Designing a minibinder against an acyltransferase from Bacteroidales

Target sequence: MKDRLRRIYYSWLLSMNYISMAFIRKIPSQTIRKQLLRMLGAEISTHVSMFSTVDIRNPKGLKIGRGCSIGPHVMLDARMGLEIKENVTIAYDATIWTLHHEMNSADFHGTGAKTTIEDYAWICSKSILLPGVHIGRGAVVASGAVVTQDVEPYSVVGGIPAKKIGERKVHDFTYEPYTHMHIV

Starting binder sequence: MEEKDEIAFEFSLELFEALLGAKNDEEIDKYFNEFTEKMKKHGISPRLSFYAAAFAIFLLLADKEEKN

The predicted pose of the binder on its target:
């Protein structure tokens, strides 16, 4: 038994270079998923809900504060640094970028900037944040929006490109998006 | 086979068996933290530590699949 497991282990070492994130995102236990991501360098608080199928580019650039909920099919690009502060909700299939390519450069080189999402921001389903945007405290990015510029605290933005469509009237939040679940 | 690869293999098996017995998320976190500290004490790189931990999880998933 142990000699068989040893042979499988050495084969496994060769494979993991190429399949690490594909493997992690399918693991049923979010606690195990978070631990493996921390081993890859991500800074993830203990009170973070992270659903299966979340995809992360460059975990070592990722920081997630306490109380957050990261929904299924979310893509977090941390290649230029992604900081998600406290009590943030990122809903189903949202996409957060920090890197893209310079369209006015003949060599098509990569360019980008750190993206920051402040406390209590709500990034709704299927929205897209472009590289380097700053999402203010309590801001709401409506479903399907494409955010190309910074969003002021407590603002509600929507559309493509996203524009201010309202304000969040409650500023004293008492909620924590995090929910303790074994399998998500 | 490298010495550190074999040490990591042994700790991977230890982590797998601990996780089979884990009753809640707090125990899971405890066993991962213990694993990580052992790997650091033996000078095992973060990359190899991740591969070994992932192998333990692979075994755990395979074990549950066979029993279902």
């Amino acid at each position: 038994m142990k000699d068989r497991l040893r042979r499988i282990y050495y084969s496994w070492l060769l494979s993991m270079n190429y399949i690490s994130m594909a493997f992690i995102r399918k693991i049923p236990s979010q606690t195990i998923r978070k631990q493996l991501l921390r081993m890859l360098g991500a800074e993830i608080s203990t009170h973070v809900s992270m659903f299966s199928t979340v995809d992360i580019r460059n975990p070592k650039g990722l920081k997630i504060g306490r109380g957050c909920s990261i929904g299924p099919h979310v893509m977090l690009d941390a290649r230029m640094g992604l900081e998600i502060k406290e009590n943030v909700t990122i809903a189903y299939d949202a996409t957060i970028w920090t890197l893209h390519h310079e369209m006015n450069s003949a060599d098509f080189h990569g360019t980008g900037a750190k993206t920051t999402i402040e406390d209590y921001a709500w990034i709704c389903s299927k929205s897209i944040l472009l590289p380097g945007v700053h999402i203010g405290r309590g801001a709401v990015v409506a479903s399907g929006a494409v955010v190309t510029q910074d969003v002021e605290p407590y603002s509600v933005v929507g559309g493509i490109p996203a524009k201010k469509i309202g304000e969040r009237k409650v500023h004293d939040f008492t909620y924590e998006p995090y929910t303790h679940m074994h399998i998500v | 086979m490298e010495e550190k690869d074999e040490i990591a293999f042994e700790f991977s098996l230890e982590l797998f068996e601990a996780l089979l017995g884990a009753k809640n998320d707090e125990e899971i976190d405890k066993y991962f933290n213990e694993f990580t500290e052992k790997m650091k004490k033996h000078g095992i790189s973060p990359r190899l530590s991740f591969y070994a931990a992932a192998f333990a999880i692979f075994l755990l998933l395979a074990d549950k699949e066979e029993k279902n």

All structures and effects on binding described here are computed predictions, and none has been measured.

1. Judge the F55M mutant: does predicted binding to the target drop? Yes, it drops. In the binder's third helix, Phe55 lies against the target's Ile8, Tyr9 and Trp12. Methionine keeps the aromatic neighbours but loses Ile8. A broad, rigid ring probably fills this hydrophobic patch better than a flexible chain, and Phe55 stays.

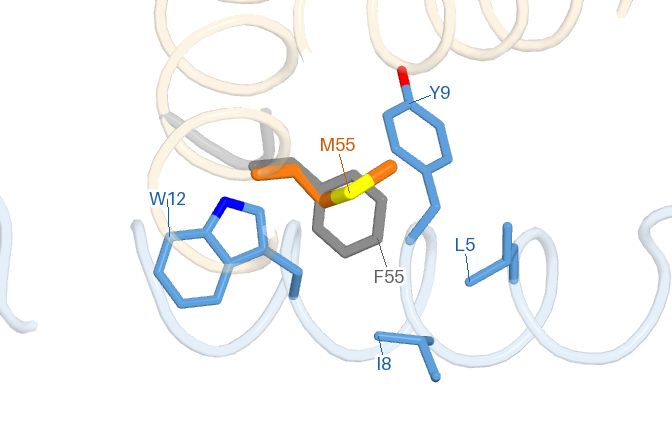
F55M beside the target's Leu5, Ile8, Tyr9 and Trp12, with the old side chain gray, the new one orange and target residues blue. These views use one predicted model apiece and draw its polar contacts as dashes; the text follows the consensus of the predictions, so the two can differ.

2. Is A54M a good idea or a bad idea for binding? A bad idea, as predicted affinity falls. Ala54, also in the third helix, touches the target's Trp12 and Phe23. Methionine reaches further, to Met16, Ser20, Ile24 and Leu36, while the binder's Phe50 loses its contact with the target's Met16. The longer side chain may crowd an already occupied space, so alanine is kept.

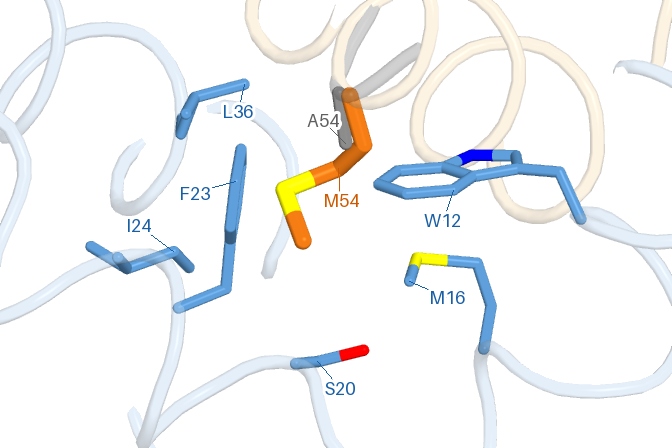
A54M with the target's Trp12, Met16, Ser20, Phe23, Ile24 and Leu36.

3. Is binding impaired by N33T? No, it is predicted to be preserved. Asn33, in the binder's second helix, only grazes the target's Gln35, and threonine makes no lasting contact. Exchanging small polar residues at the rim seems to matter little. The parent sequence is unchanged.

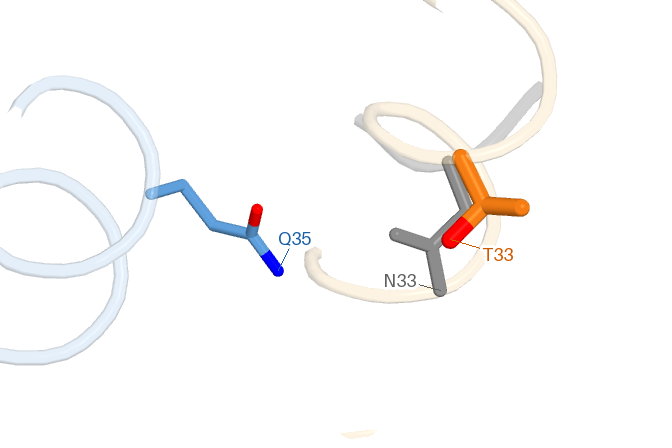
N33T near the target's Gln35.

4. Judge the mutant with D5E and A52S: does modelled binding drop? Yes, it does. In the binder's first helix, Glu5 adds contact with the target's Leu13 and still touches Tyr10, but lacks the backbone hydrogen bond that Asp5 makes to Tyr9. In the third helix, Ser52 hydrogen-bonds to that same tyrosine, which alanine only brushes. The binder's Phe9 also loses its backbone bond to it. Rearranged bonding around Tyr9 may be the cost, though neither edit can be singled out, and the pair is discarded.

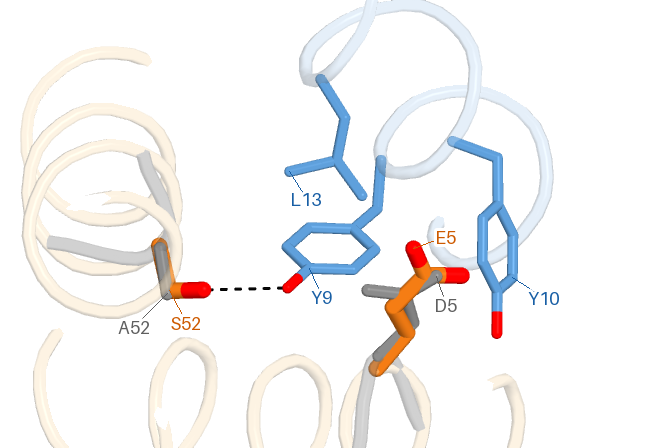
D5E and A52S with the target's Tyr9, Tyr10 and Leu13.

5. How about D5E with F50A: good or bad for binding? Very good, with a large rise in predicted affinity. Glu5 again reaches the target's Leu13, this time keeping the backbone bond to Tyr9. In the third helix, Phe50 spreads across the target's Met16, Ser20, Ile24, Leu36, Met39 and Leu40, whereas alanine touches only Met39 and Leu40.

Nearby, the binder's Tyr51 trades its hydrogen bond to the target's Asn17 for one to the backbone of Met16, and Ala54 gains contact with the target's Leu36. Removing the ring may let the helix settle better, but the gain belongs to the pair of edits. Both enter the parent sequence.

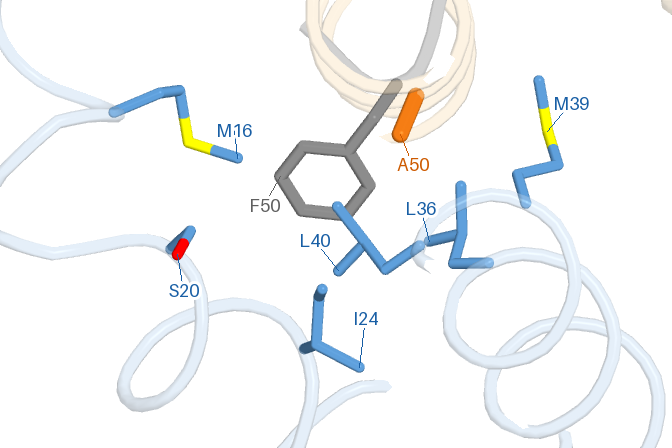
F50A with the target's Met16, Ser20, Ile24, Leu36, Met39 and Leu40.

6. Is binding impaired by E6D together with R47Y? Yes, it is predicted to be. In the first helix, Asp6 retains the salt bridge to the target's Arg6 and the hydrogen bond to Tyr10, but lacks glutamate's packing against Arg6. In the third helix, Tyr47 rests on the target's Leu40 and gives up arginine's hydrogen bond to Asn17. The binder's Tyr51 also loses its bond to the target's Met16. Either edit could be responsible, and neither is kept.

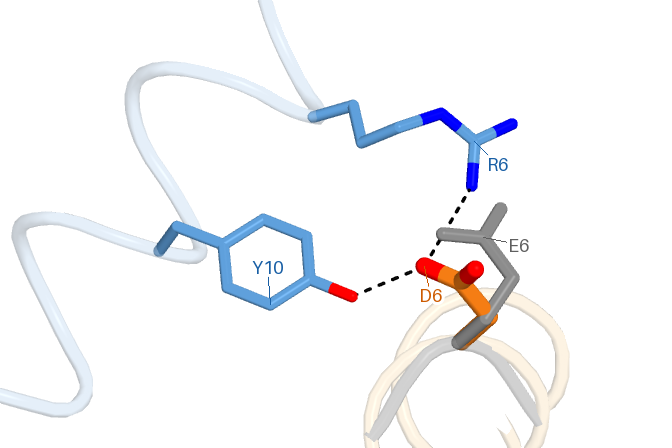
E6D with the target's Arg6 and Tyr10.

7. Judge the A8V mutant: is a drop in binding expected? Yes, it is. Either residue at this first-helix position barely reaches the target's Tyr9. Yet the binder's Glu5 loses its backbone bond to Tyr9 and its contact with the target's Leu13, and Glu6 loses its bond to Tyr10. Branched valine suits a helix less well than alanine and may shift these neighbours. Ala8 remains.

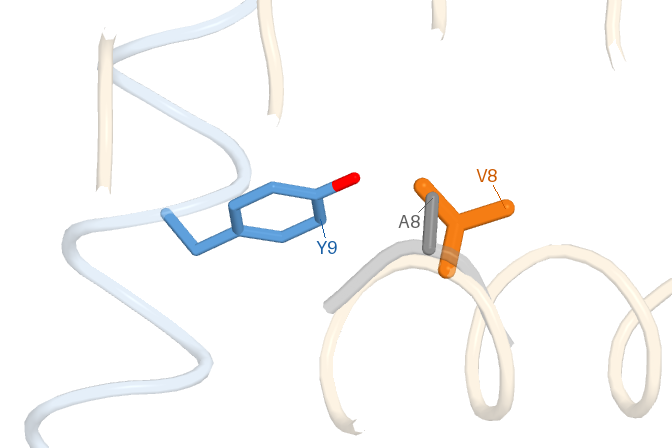
A8V near the target's Tyr9.

8. Is I57V a good move or a bad one? A good one, since computed affinity rises. Ile57, in the third helix, touches the target's Phe23, Ile27 and Ile32. Valine, a methyl group smaller, keeps both isoleucines and lets go of Phe23, while the binder's Leu61 picks up contact with the target's Pro28. Less bulk may let this end of the helix sit more comfortably. Val57 joins the parent sequence.

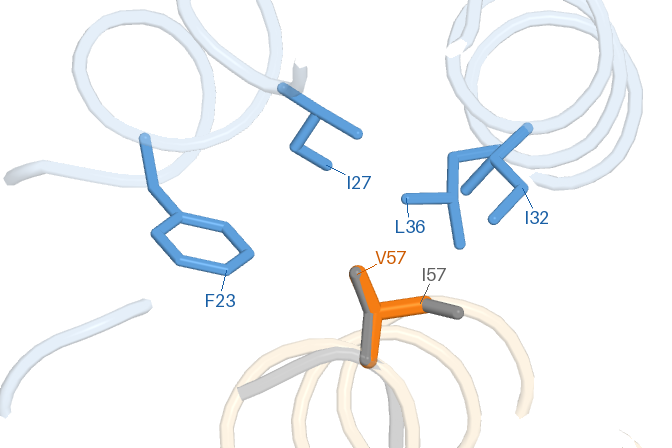
I57V with the target's Phe23, Ile27, Ile32 and Leu36.

9. Does V57L impair binding? Yes, severely, according to the prediction. Leucine keeps the target's Ile32 but exchanges Ile27 for Phe23, and the binder's Leu61 loses contact with the target's Pro28. Valine and isoleucine both branch next to the backbone, while leucine carries its bulk further out. The site appears to prefer a compact, early-branching shape, so Val57 stays.

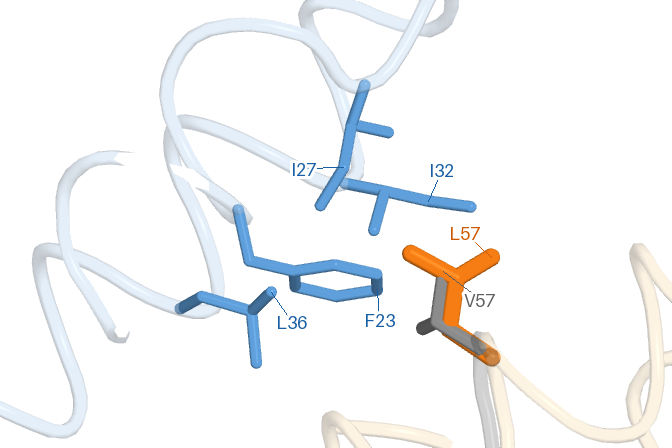
V57L with the target's Phe23, Ile27, Ile32 and Leu36.

10. Judge the F35Y mutant: does predicted binding fall? No, it holds steady. In the binder's second helix, either ring lies against the target's Met39. The added hydroxyl finds no hydrogen-bond partner on the target, so it seems tolerated without being useful. The parent sequence keeps phenylalanine.

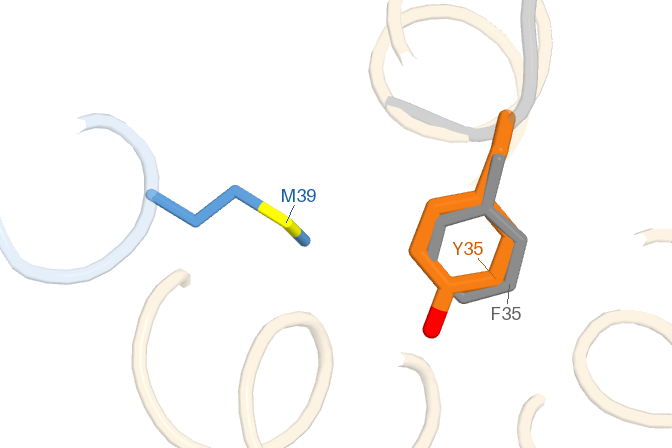
F35Y beside the target's Met39.

11. What about A52S alone: good idea or bad? Neither, really, as modelled binding stays level. Serine hydrogen-bonds to and presses against the target's Tyr9, which alanine hardly touches, but the binder's Phe9 loses its backbone bond to that tyrosine. One bond appears simply to replace another, and the edit is not adopted. Serine may therefore not explain the drop in mutant 4 by itself, although the parent sequence has since changed.

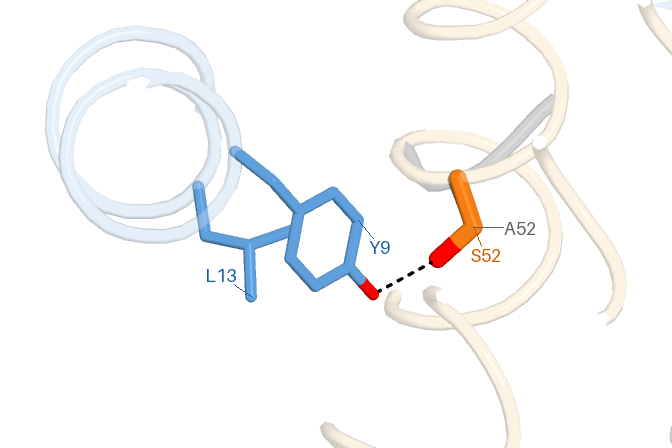
A52S with the target's Tyr9 and Leu13.

12. Is binding impaired by P46Y with R47Q? Yes, the prediction is for weaker binding. Both sit early in the third helix. Tyr46, like proline, scarcely meets the target's Met39, while Gln47 only skims the target's Asn17, losing arginine's hydrogen bond. That loss echoes mutant 6, but replacing proline could also alter how the helix starts. Both edits are dropped.

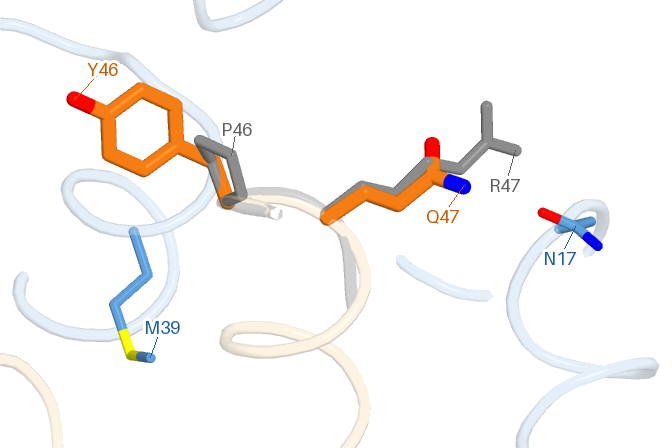
P46Y and R47Q with the target's Asn17 and Met39.

13. Judge the Y51M mutant: does computed binding drop? Yes, it declines. From the third helix, Tyr51 lies against the target's Met16, Asn17 and Ser20 and hydrogen-bonds to the backbone of Met16. Methionine keeps the backbone bond to the target's Trp12 and touches Leu13 and Asn17, but loses Met16 and Ser20. The binder's Ala54 also slips away from the target's Trp12 and Phe23. Tyrosine's ring and hydroxyl probably help seat the helix, and it is retained.

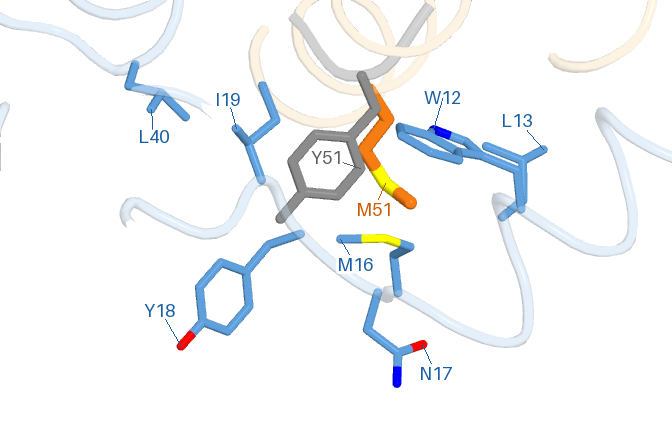
Y51M among target residues including Trp12, Leu13, Met16 and Asn17.

14. Are L13M and F55M together good or bad for binding? Very bad, with a steep fall in predicted affinity. In the binder's first helix, Leu13 touches the target's Lys2, whereas methionine meets Leu5 instead. Met55 reaches the target's Ile8, Tyr9 and Trp12, just as phenylalanine does. The contacts do little to explain so large a fall. F55M is unfavorable alone in mutant 1, so fit may matter more than which residues it touches, but the share due to L13M is unknown. Neither edit is kept.

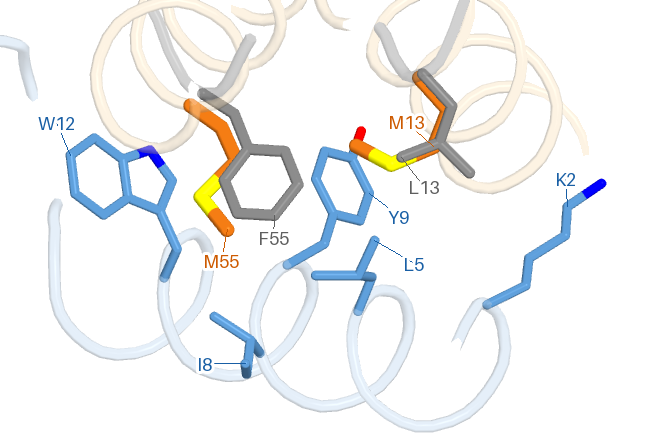
F55M and L13M with the target's Lys2, Leu5, Ile8, Tyr9 and Trp12.

15. Is binding impaired by T36K with A62K? No, it is expected to stay about the same. In the second helix, Thr36 barely meets the target's Met39, while lysine lies against it and hydrogen-bonds to the target's Gln35. Position 62, in the third helix, makes no stable contact as either residue. The new contacts bring no clear gain, perhaps because fixing a flexible lysine in place has a cost. The parent sequence stands.

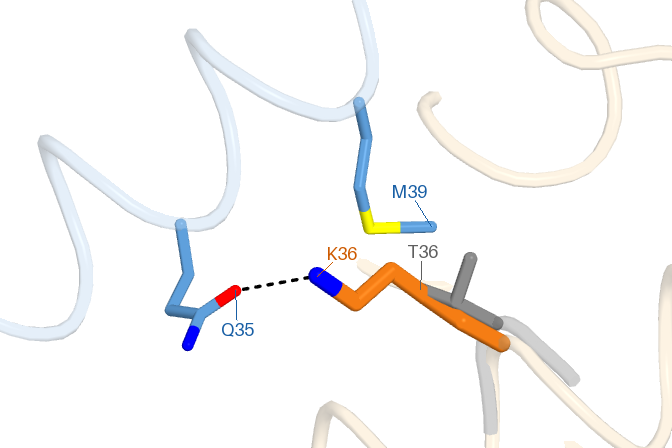
T36K with the target's Gln35 and Met39.

16. Judge the mutant with A8L and A52D: does predicted binding drop? Yes, sharply. Leu8, like alanine, hardly touches the target's Tyr9, while Asp52 gains a hydrogen bond to it. However, the binder's Glu5 and Phe9 both lose their backbone bonds to Tyr9, and Glu10 loses its salt bridge to the target's Arg6. Extra bulk, a new charge or both may displace the first helix. The edits are discarded.

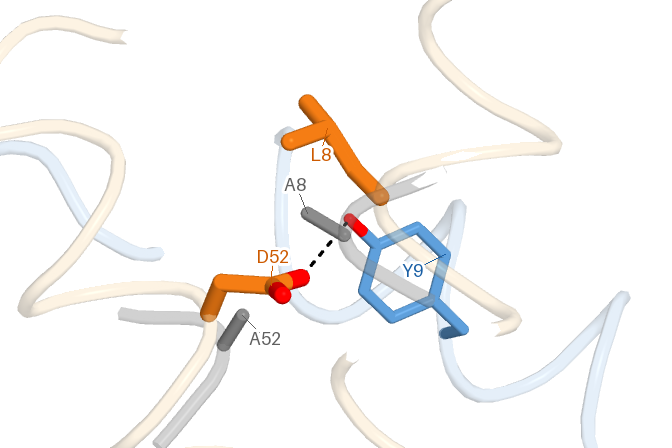
A52D and A8L near the target's Tyr9.

The best design overall carries D5E, F50A and I57V. It has a confidently modelled interface and is predicted to bind far better than the starting binder.

Final binder sequence: MEEKEEIAFEFSLELFEALLGAKNDEEIDKYFNEFTEKMKKHGISPRLSAYAAAFAVFLLLADKEEKN

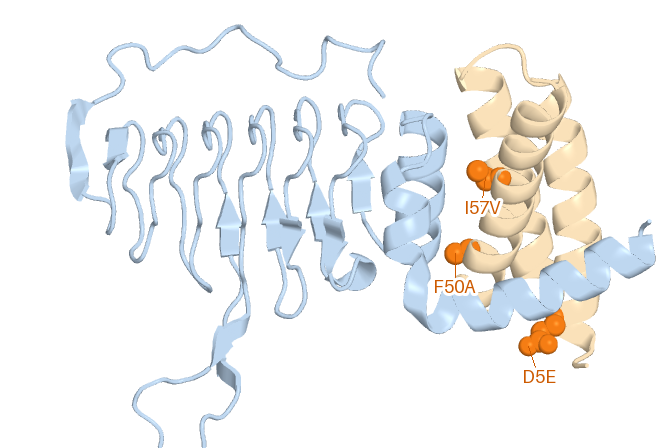
The whole final complex, with the target pale blue, the binder pale orange and the side chains that differ from the start as orange spheres.

What does this target want from a binder? The predictions favor a third helix that mixes large and small side chains along the target's hydrophobic face. Phe55 covers the target's Ile8, Tyr9 and Trp12, and Tyr51 supplies a ring and a hydrogen bond at Met16. Small residues are favored around them: alanine at binder position 54, valine at 57 and, as tested alongside Glu5, alanine at 50. The binder's Phe9, Phe32, Phe58 and Leu61 add hydrophobic contacts, though they are never varied.

Polar contacts complete the modelled interface. The binder's acidic Glu6 and Glu10 meet the target's Arg6, with Glu10 also pairing with Lys2. The binder's Glu5 and Phe9 make backbone bonds to the target's Tyr9, and Arg47 bonds to Asn17, although Arg47 is only ever replaced alongside another edit.

The predictions argue against methionine at binder positions 51, 54 and 55, leucine at 57, and enlarging Ala8. They give little reason to pursue the changes tried at 33, 35, 36 and 62, or serine at 52. On this surface, they favor side chains that fit without disturbing their neighbours over those that merely touch more of the target.